Designing a minibinder against an IclR-ED domain-containing protein

The target was an IclR-ED domain-containing protein from Gammaproteobacteria.

Target sequence: MVGSSFLQSRNLLAIVHPILRQLMEDSGETVNLAVLDQSDHQAIIIDQVQCTQLMRMSAPIGGKLPMHASGAGKAFLAQLSEEQVTSLLHRKGLHAYTHATLVSPLHLKEDLAQTRKRGYSFDDEEHALGLRCVAACIYDEHREPFAAISISGPISRMTDDRVTELGALVIKAAKEVTLAYGGVK

Starting binder sequence: SYAHWRPDGKQTPEELKENMETLKKLIKKWEKRIKDGDTSMSAKFFLIFAQNALKILDEIEAQ

Co-folded model of the target and the binder:
Amino acid sequence: MVGSSFLQSRNLLAIVHPILRQLMEDSGETVNLAVLDQSDHQAIIIDQVQCTQLMRMSAPIGGKLPMHASGAGKAFLAQLSEEQVTSLLHRKGLHAYTHATLVSPLHLKEDLAQTRKRGYSFDDEEHALGLRCVAACIYDEHREPFAAISISGPISRMTDDRVTELGALVIKAAKEVTLAYGGVK
Amino acid sequence: SYAHWRPDGKQTPEELKENMETLKKLIKKWEKRIKDGDTSMSAKFFLIFAQNALKILDEIEAQ
């Protein structure tokens, strides 16, 4: 690992934010950066680049995301062992935010398997009706996920075909951030 | 508190205060982990981005 310093850490802000901005410009939708604190099993929005559309996703910075019903949350869950997921679900529960929320541990685990297969998570109106989100994880130097990038927008623009395209974009952006930090997947 | 879908992105003063407190707790936790010897990239990432996020919210509150 290349040595890091307080000054190198400040350069990391200058590296990451332009990647998020480019993703917003390429997708036309709001981009979030969320962090996962595995000890608290909590996902928190820590950076955001809003798209320019009047109808857009703009959840607040510092806001918490449900682990089982958000793009970022499910991206993190997909990278955990089955034992870790089971423990988290037992502790946190599976609150129903909408009729589309995955509230069965079996259905959630099946969705996480698909997330691992395709490389991005998909929140299909599970957090809020009318909202879709795709997300992918950023990894540290120990192959551990610690953050996620998401693209979120209204279902009227994030159609089924568009979701597939945006999934590829978010995977690419998450890989760029991982590599810029010296992380490995 | 939790993140909300919103068309205009505005937050109430109560939500702003709550989100600032969330970030302050995150910063304190990761400062302690680094002080205790955690040299991981993720700890530094969390701290730097959480401090920047809190700065953004401080500026919003001051308006």

All structures and outcomes here were computed by a structure prediction model rather than measured, and may not reflect real binding.

The first variant, K44→L, showed no predicted change in affinity from the template (the best design so far, here the starting binder). K44, in the binder's second helix, had no stable contact with the target. Leucine reached the target's Q8, while the binder's F45 lost the target's V35. The substitution was not kept.

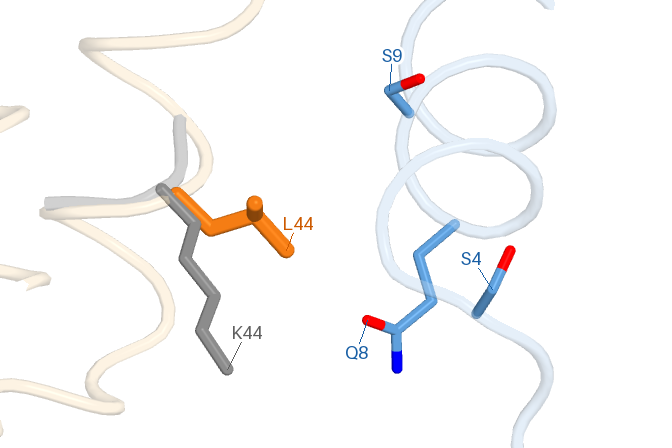
K44→L near target S4, Q8 and S9, with the old side chain in gray, the new one in orange and target residues in blue. Dashes in these pictures mark polar contacts in a single prediction; some don't hold up in repeat predictions, and the text doesn't count them.

Swapped into the template, R33→K did not alter predicted binding. Neither side chain at this first-helix position engaged the target, and both carry a positive charge. Binder F45 again lost target V35 at no apparent cost, and the template stayed as it was.

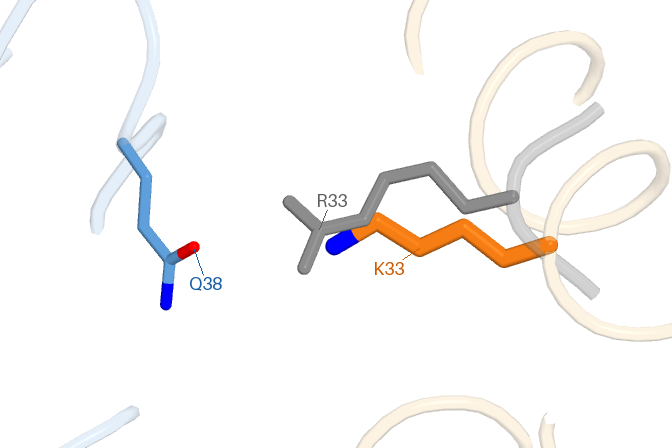
R33→K beside target Q38.

The predicted affinity conferred by F45→M/F46→K exceeded that of the template. In the second helix, F45 had rested against target L33, V35, F146 and Y181; methionine kept F146 and Y181 and reached L12. F46 had touched target V35, L36 and F146; lysine stayed against V35 and F146 and hydrogen-bonded to the L36 backbone. Lysine can do both because its charged tip sits on a long hydrocarbon stem. Binder W30 also gained target V35 and D37, and binder S42 a hydrogen bond to target D140. Neither substitution could be credited alone, and both entered the template.

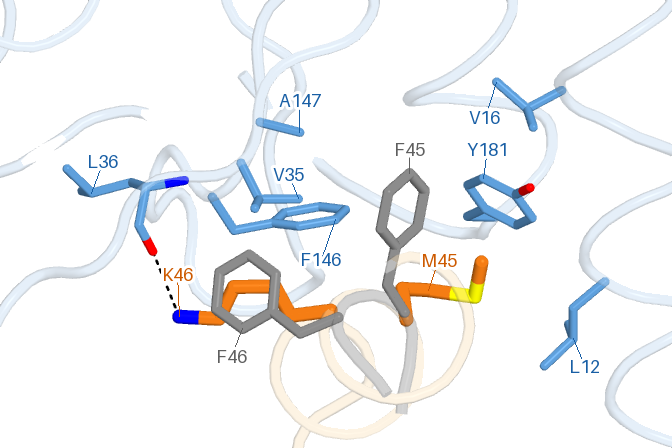
F45→M/F46→K among target L12, V16, V35, L36, F146 and Y181.

For W5→P, the prediction was an improvement over the template. In the binder's N-terminal loop, tryptophan had lain against target R56, M57 and L131. Proline gave up R56, kept M57 and L131, and added H127 and A128, while binder Y2 settled along target K64, L65 and P66. Proline is compact and restricts the backbone, so it may have helped the loop sit closely against the target's loops. This variant became the template.

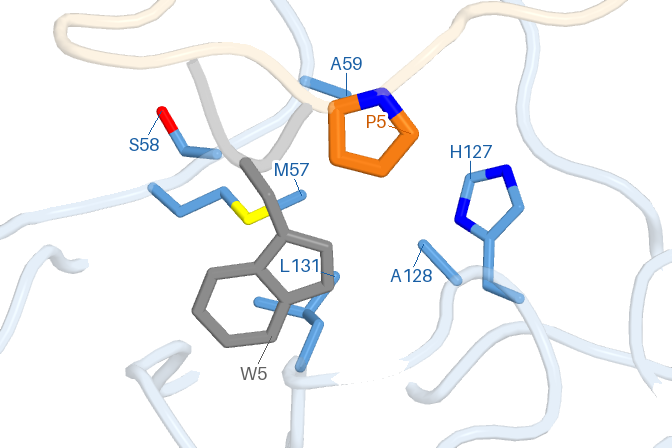
W5→P near target M57, H127, A128 and L131, with the old binder laid onto the new pose.

Introducing K44→H/A53→L severely impaired predicted binding. Histidine only grazed target S4 and L12. In the second helix, A53 had sat against target I46, and leucine touched I61 as well, but the first helix lost ground: binder T22, L23 and W30 parted from target I44, G62 and V35, respectively. The larger leucine may have wedged that helix away, although histidine's share could not be separated. The pair was dropped.

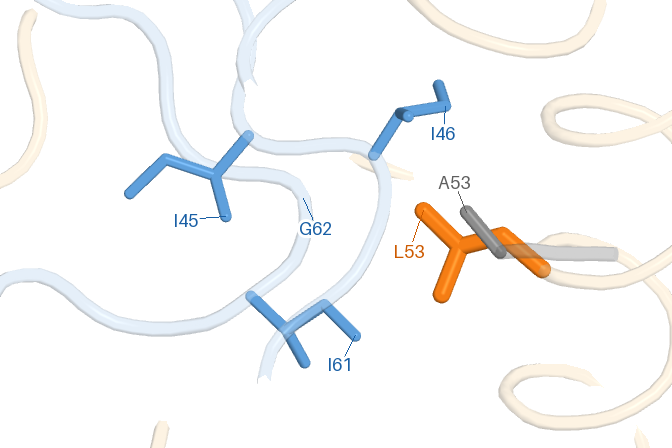
A53→L beside target I45, I46, I61 and G62.

The computed affinity of A3→L/S42→K trailed that of the template. A3, in the loop, had touched target G63 and hydrogen-bonded through its backbone to K64 and H127. In a shifted pose, leucine merely brushed a patch around target M57 and L131, and binder Y2 left target K64, L65 and P66. Lysine at the start of the second helix kept serine's contact with target F146 and added salt bridges to D140 and E144. These apparently could not offset the displaced loop, and neither substitution was retained.

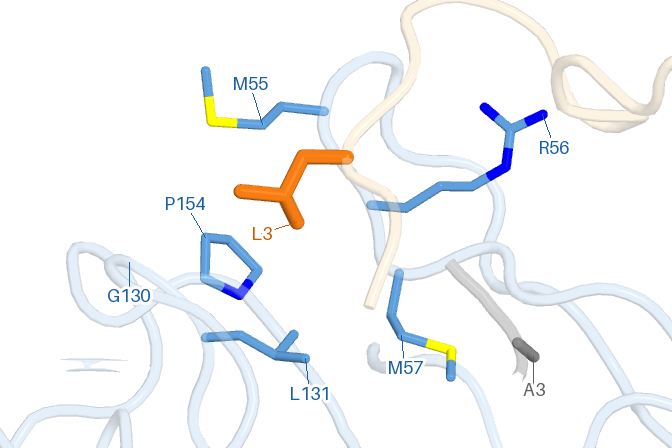
A3→L near target M55, R56, M57, G130, L131 and P154, with the old binder laid onto the new pose.

For A53→E, the prediction was a steep decline from the template. The model could not place the binder with confidence, so there were no new contacts to read. Alanine had faced the target's hydrophobic I46, where a larger, charged side chain would probably be crowded and stripped of water. A53 stayed.

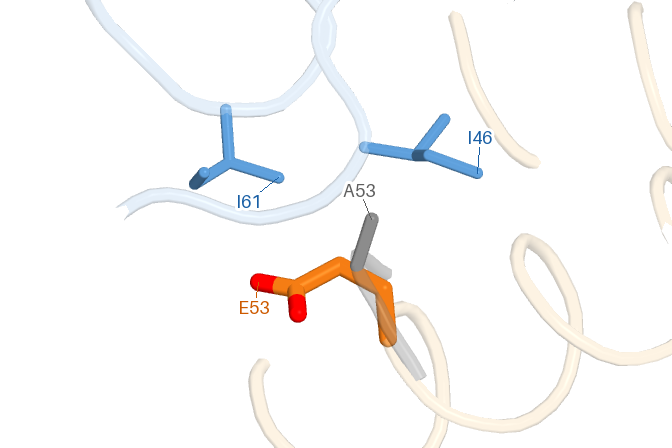
A53→E with target I46 and I61.

Placed in the template, P5→T/F49→L left predicted binding essentially unchanged. Threonine held none of proline's loop contacts. In the second helix, F49 had spanned target L13, L33, I46 and Y181, whereas leucine kept only L33 and I46. Binder M41 gained a backbone hydrogen bond to target E141, but the contacts did not really explain why the losses cost so little. Proline was evidently not indispensable, so its earlier benefit may have come partly from removing tryptophan. The template was unchanged.

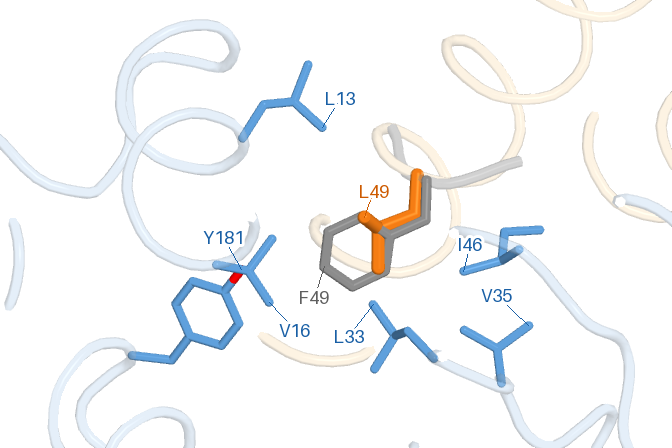
F49→L among target L13, V16, L33, V35, I46 and Y181.

The affinity expected from R6→Q/K44→N fell below the template's. R6, in the loop, had shared a backbone-to-backbone hydrogen bond with target S58. Glutamine lost it, and binder Y2 came away from target K64, L65 and P66. Asparagine, like K44, made no lasting contact. Since glutamine has the same backbone atoms as arginine, the lost bond suggested that the loop had moved. The variant was discarded.

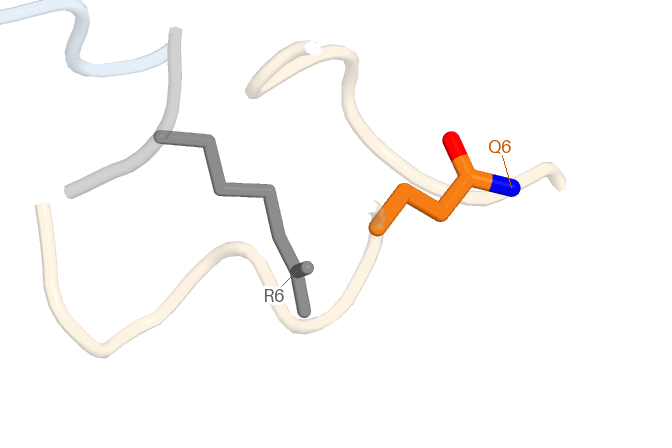
R6→Q, with the old binder laid onto the new pose and no target residue close enough to be drawn.

For L23→F/K46→R, the prediction was no real departure from the template. In the first helix, phenylalanine extended leucine's contact with target G62 to I44, I46 and I61, but binder T22 and L26 both lost target I44, so the ring seemed to take over from its neighbors. Arginine, also long and positive, reproduced lysine's contacts with target V35, F146 and the L36 backbone. The pair was not adopted.

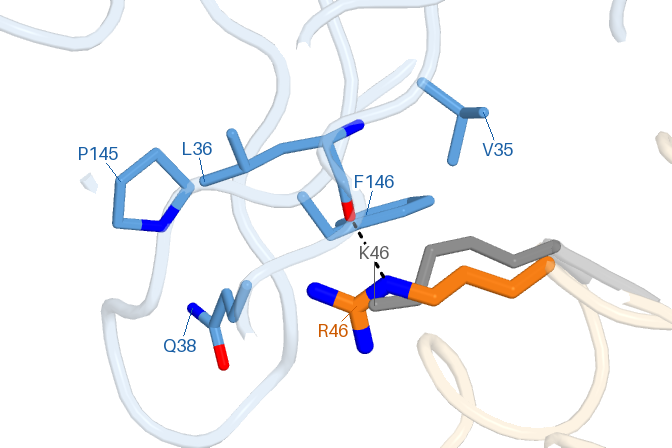
K46→R near target V35, L36, Q38, P145 and F146.

Swapped into the template, K46→M/I56→P greatly weakened predicted binding. Methionine stayed against target V35 and F146 but lacked lysine's charge and its hydrogen bond to L36. Proline lost the contact that I56 had made with target I61, and, having no backbone amide hydrogen, may have distorted the second helix. Binder L26 and W30 also left target D37. Either substitution could have contributed, and both were dropped.

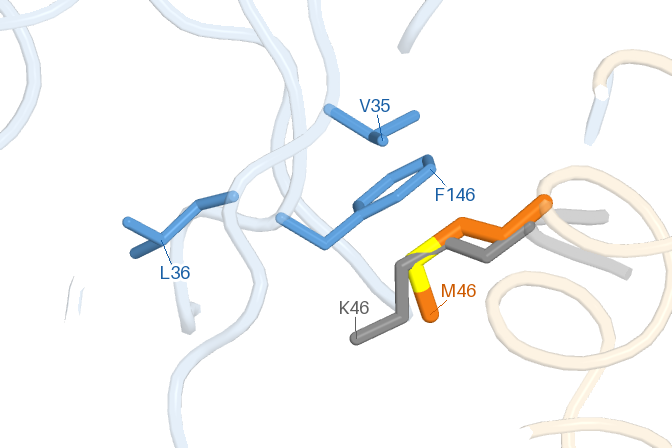
K46→M with target V35, L36 and F146.

The predicted affinity conferred by K46→Y trailed the template's. Tyrosine preserved the contacts with target V35 and F146 and hydrogen-bonded to the backbones of L36 and F146, so hydrogen bonding alone was not enough. Meanwhile binder W30 lost target D37, and binder M45 lost target L12. A flexible, positive side chain may suit this site, with acidic target residues nearby, better than a rigid ring. K46 remained.

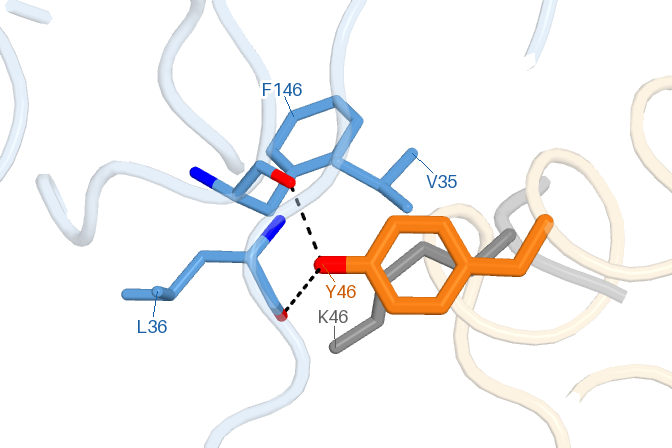
K46→Y with target V35, L36 and F146.

For K44→R, predicted affinity stayed level with the template. Arginine made only glancing contact with target Q8 and L12, where lysine had made none that held. As with leucine earlier, reaching the edge of the interface brought no apparent benefit, and the substitution was set aside.

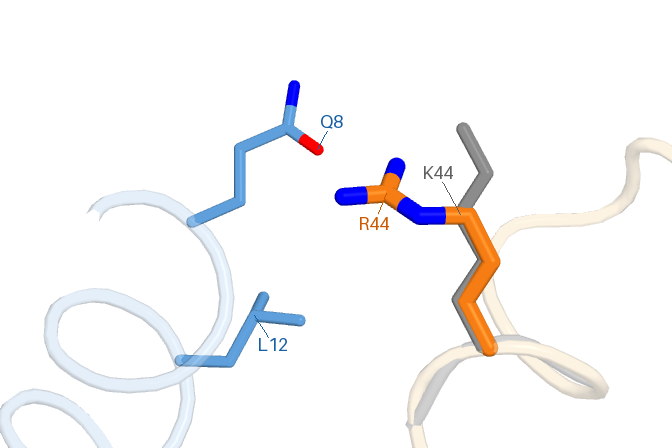
K44→R near target Q8 and L12.

Introducing I48→Y made little difference to predicted binding. Isoleucine, in the second helix, had rested on target S9 and L13. Tyrosine kept these, added R10 and L12, and hydrogen-bonded to the R10 backbone. The site had room for a ring, but the added contacts may have been too exposed to water to help. I48 was retained.

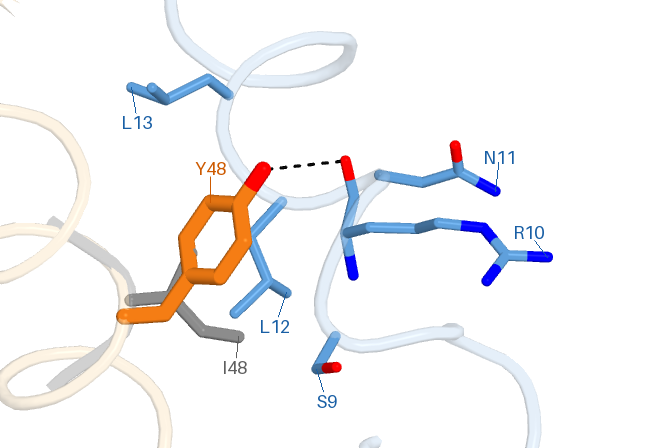
I48→Y along target S9, R10, N11, L12 and L13.

The computed affinity of W30→F/S42→E was lower than the template's. W30 had reached from the first helix to target V35 and D37, and the smaller phenylalanine held neither. Glutamate kept serine's contact with target F146 but put a negative charge near target D140. Lost packing and charge repulsion were both plausible causes, and the pair was not kept.

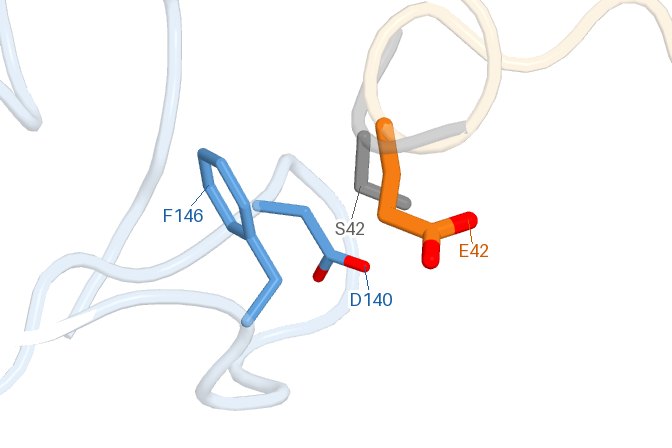
S42→E near target D140 and F146.

For A3→D/F49→V, the prediction was a decline from the template. Aspartate preserved alanine's loop contacts and added target P60. Valine touched target I46 and D47 but let go of L13, L33 and Y181, and binder K29 lost its salt bridge to target D40. Valine is short and less favorable in helices, so it may have underfilled a hydrophobic site that leucine could still serve, though aspartate could not be ruled out. The template stood.

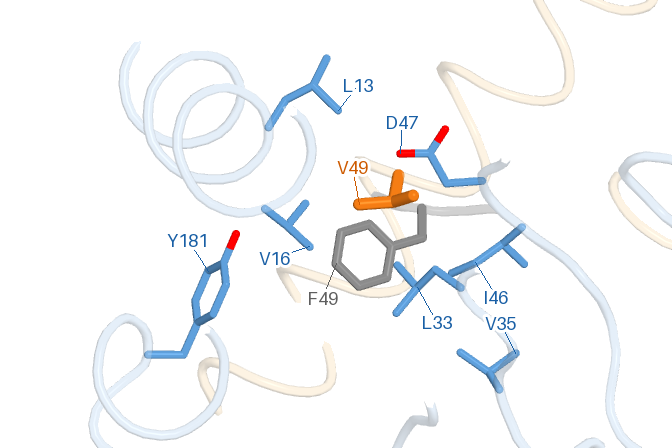
F49→V among target L13, V16, L33, V35, I46, D47 and Y181.

Placed in the template, K29→V impaired predicted binding. From the first helix, lysine had formed salt bridges with target D37 and D40 and a hydrogen bond with S39. Short, uncharged valine made none of these. Binder W30 also lost target D37, and binder K46 its bond to target L36, suggesting that K29 steadied the surrounding interface. The substitution was discarded.

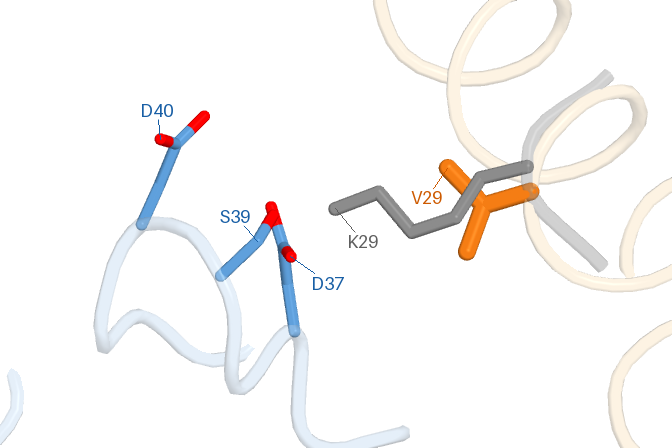
K29→V with target D37, S39 and D40.

The best design overall carried W5→P/F45→M/F46→K. Its predicted binding was far better than that of the starting binder, and its interface was modelled with confidence.

Final binder sequence: SYAHPRPDGKQTPEELKENMETLKKLIKKWEKRIKDGDTSMSAKMKLIFAQNALKILDEIEAQ

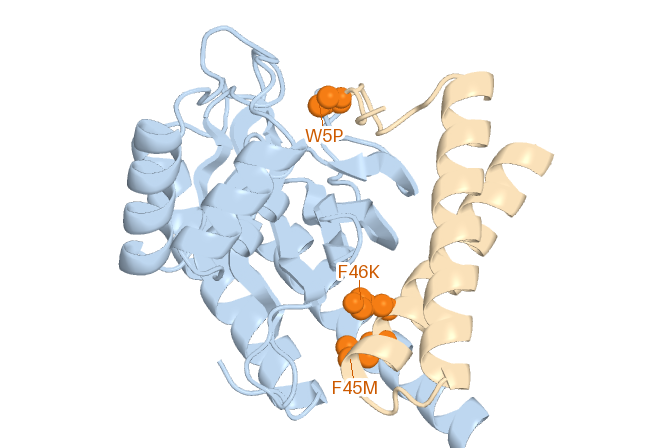
The final complex, with the target in pale blue, the binder in pale orange and the side chains that differ from the start as orange spheres.

Taken together, the predictions favored a binder whose second helix covered the target's hydrophobic surface. Binder M45 and F49 lay across target L12, L13, L33, I46, F146 and Y181, with binder I56 and L57 against target I61. Position 49 appeared to need a hydrophobic side chain of at least leucine's size, and position 53 a small, uncharged one. Around the target's acidic D37 and D40, the predictions favored lysine at binder position 29, tryptophan at 30, and lysine or arginine at 46. They also favored a loop held by backbone hydrogen bonds from binder A3 and R6 to target K64, H127 and S58, with Y2 alongside and a compact residue such as proline at position 5.

The clearest things to avoid, on these predictions, were glutamate at binder position 53, tyrosine at 46 and valine at 29. Leucine at 3 or 53, glutamine at 6, charge at 42 and proline at 56 were also suspect, though each was tried only alongside another substitution. Single substitutions at positions 33, 44 and 48 made little predicted difference, even when they added contacts.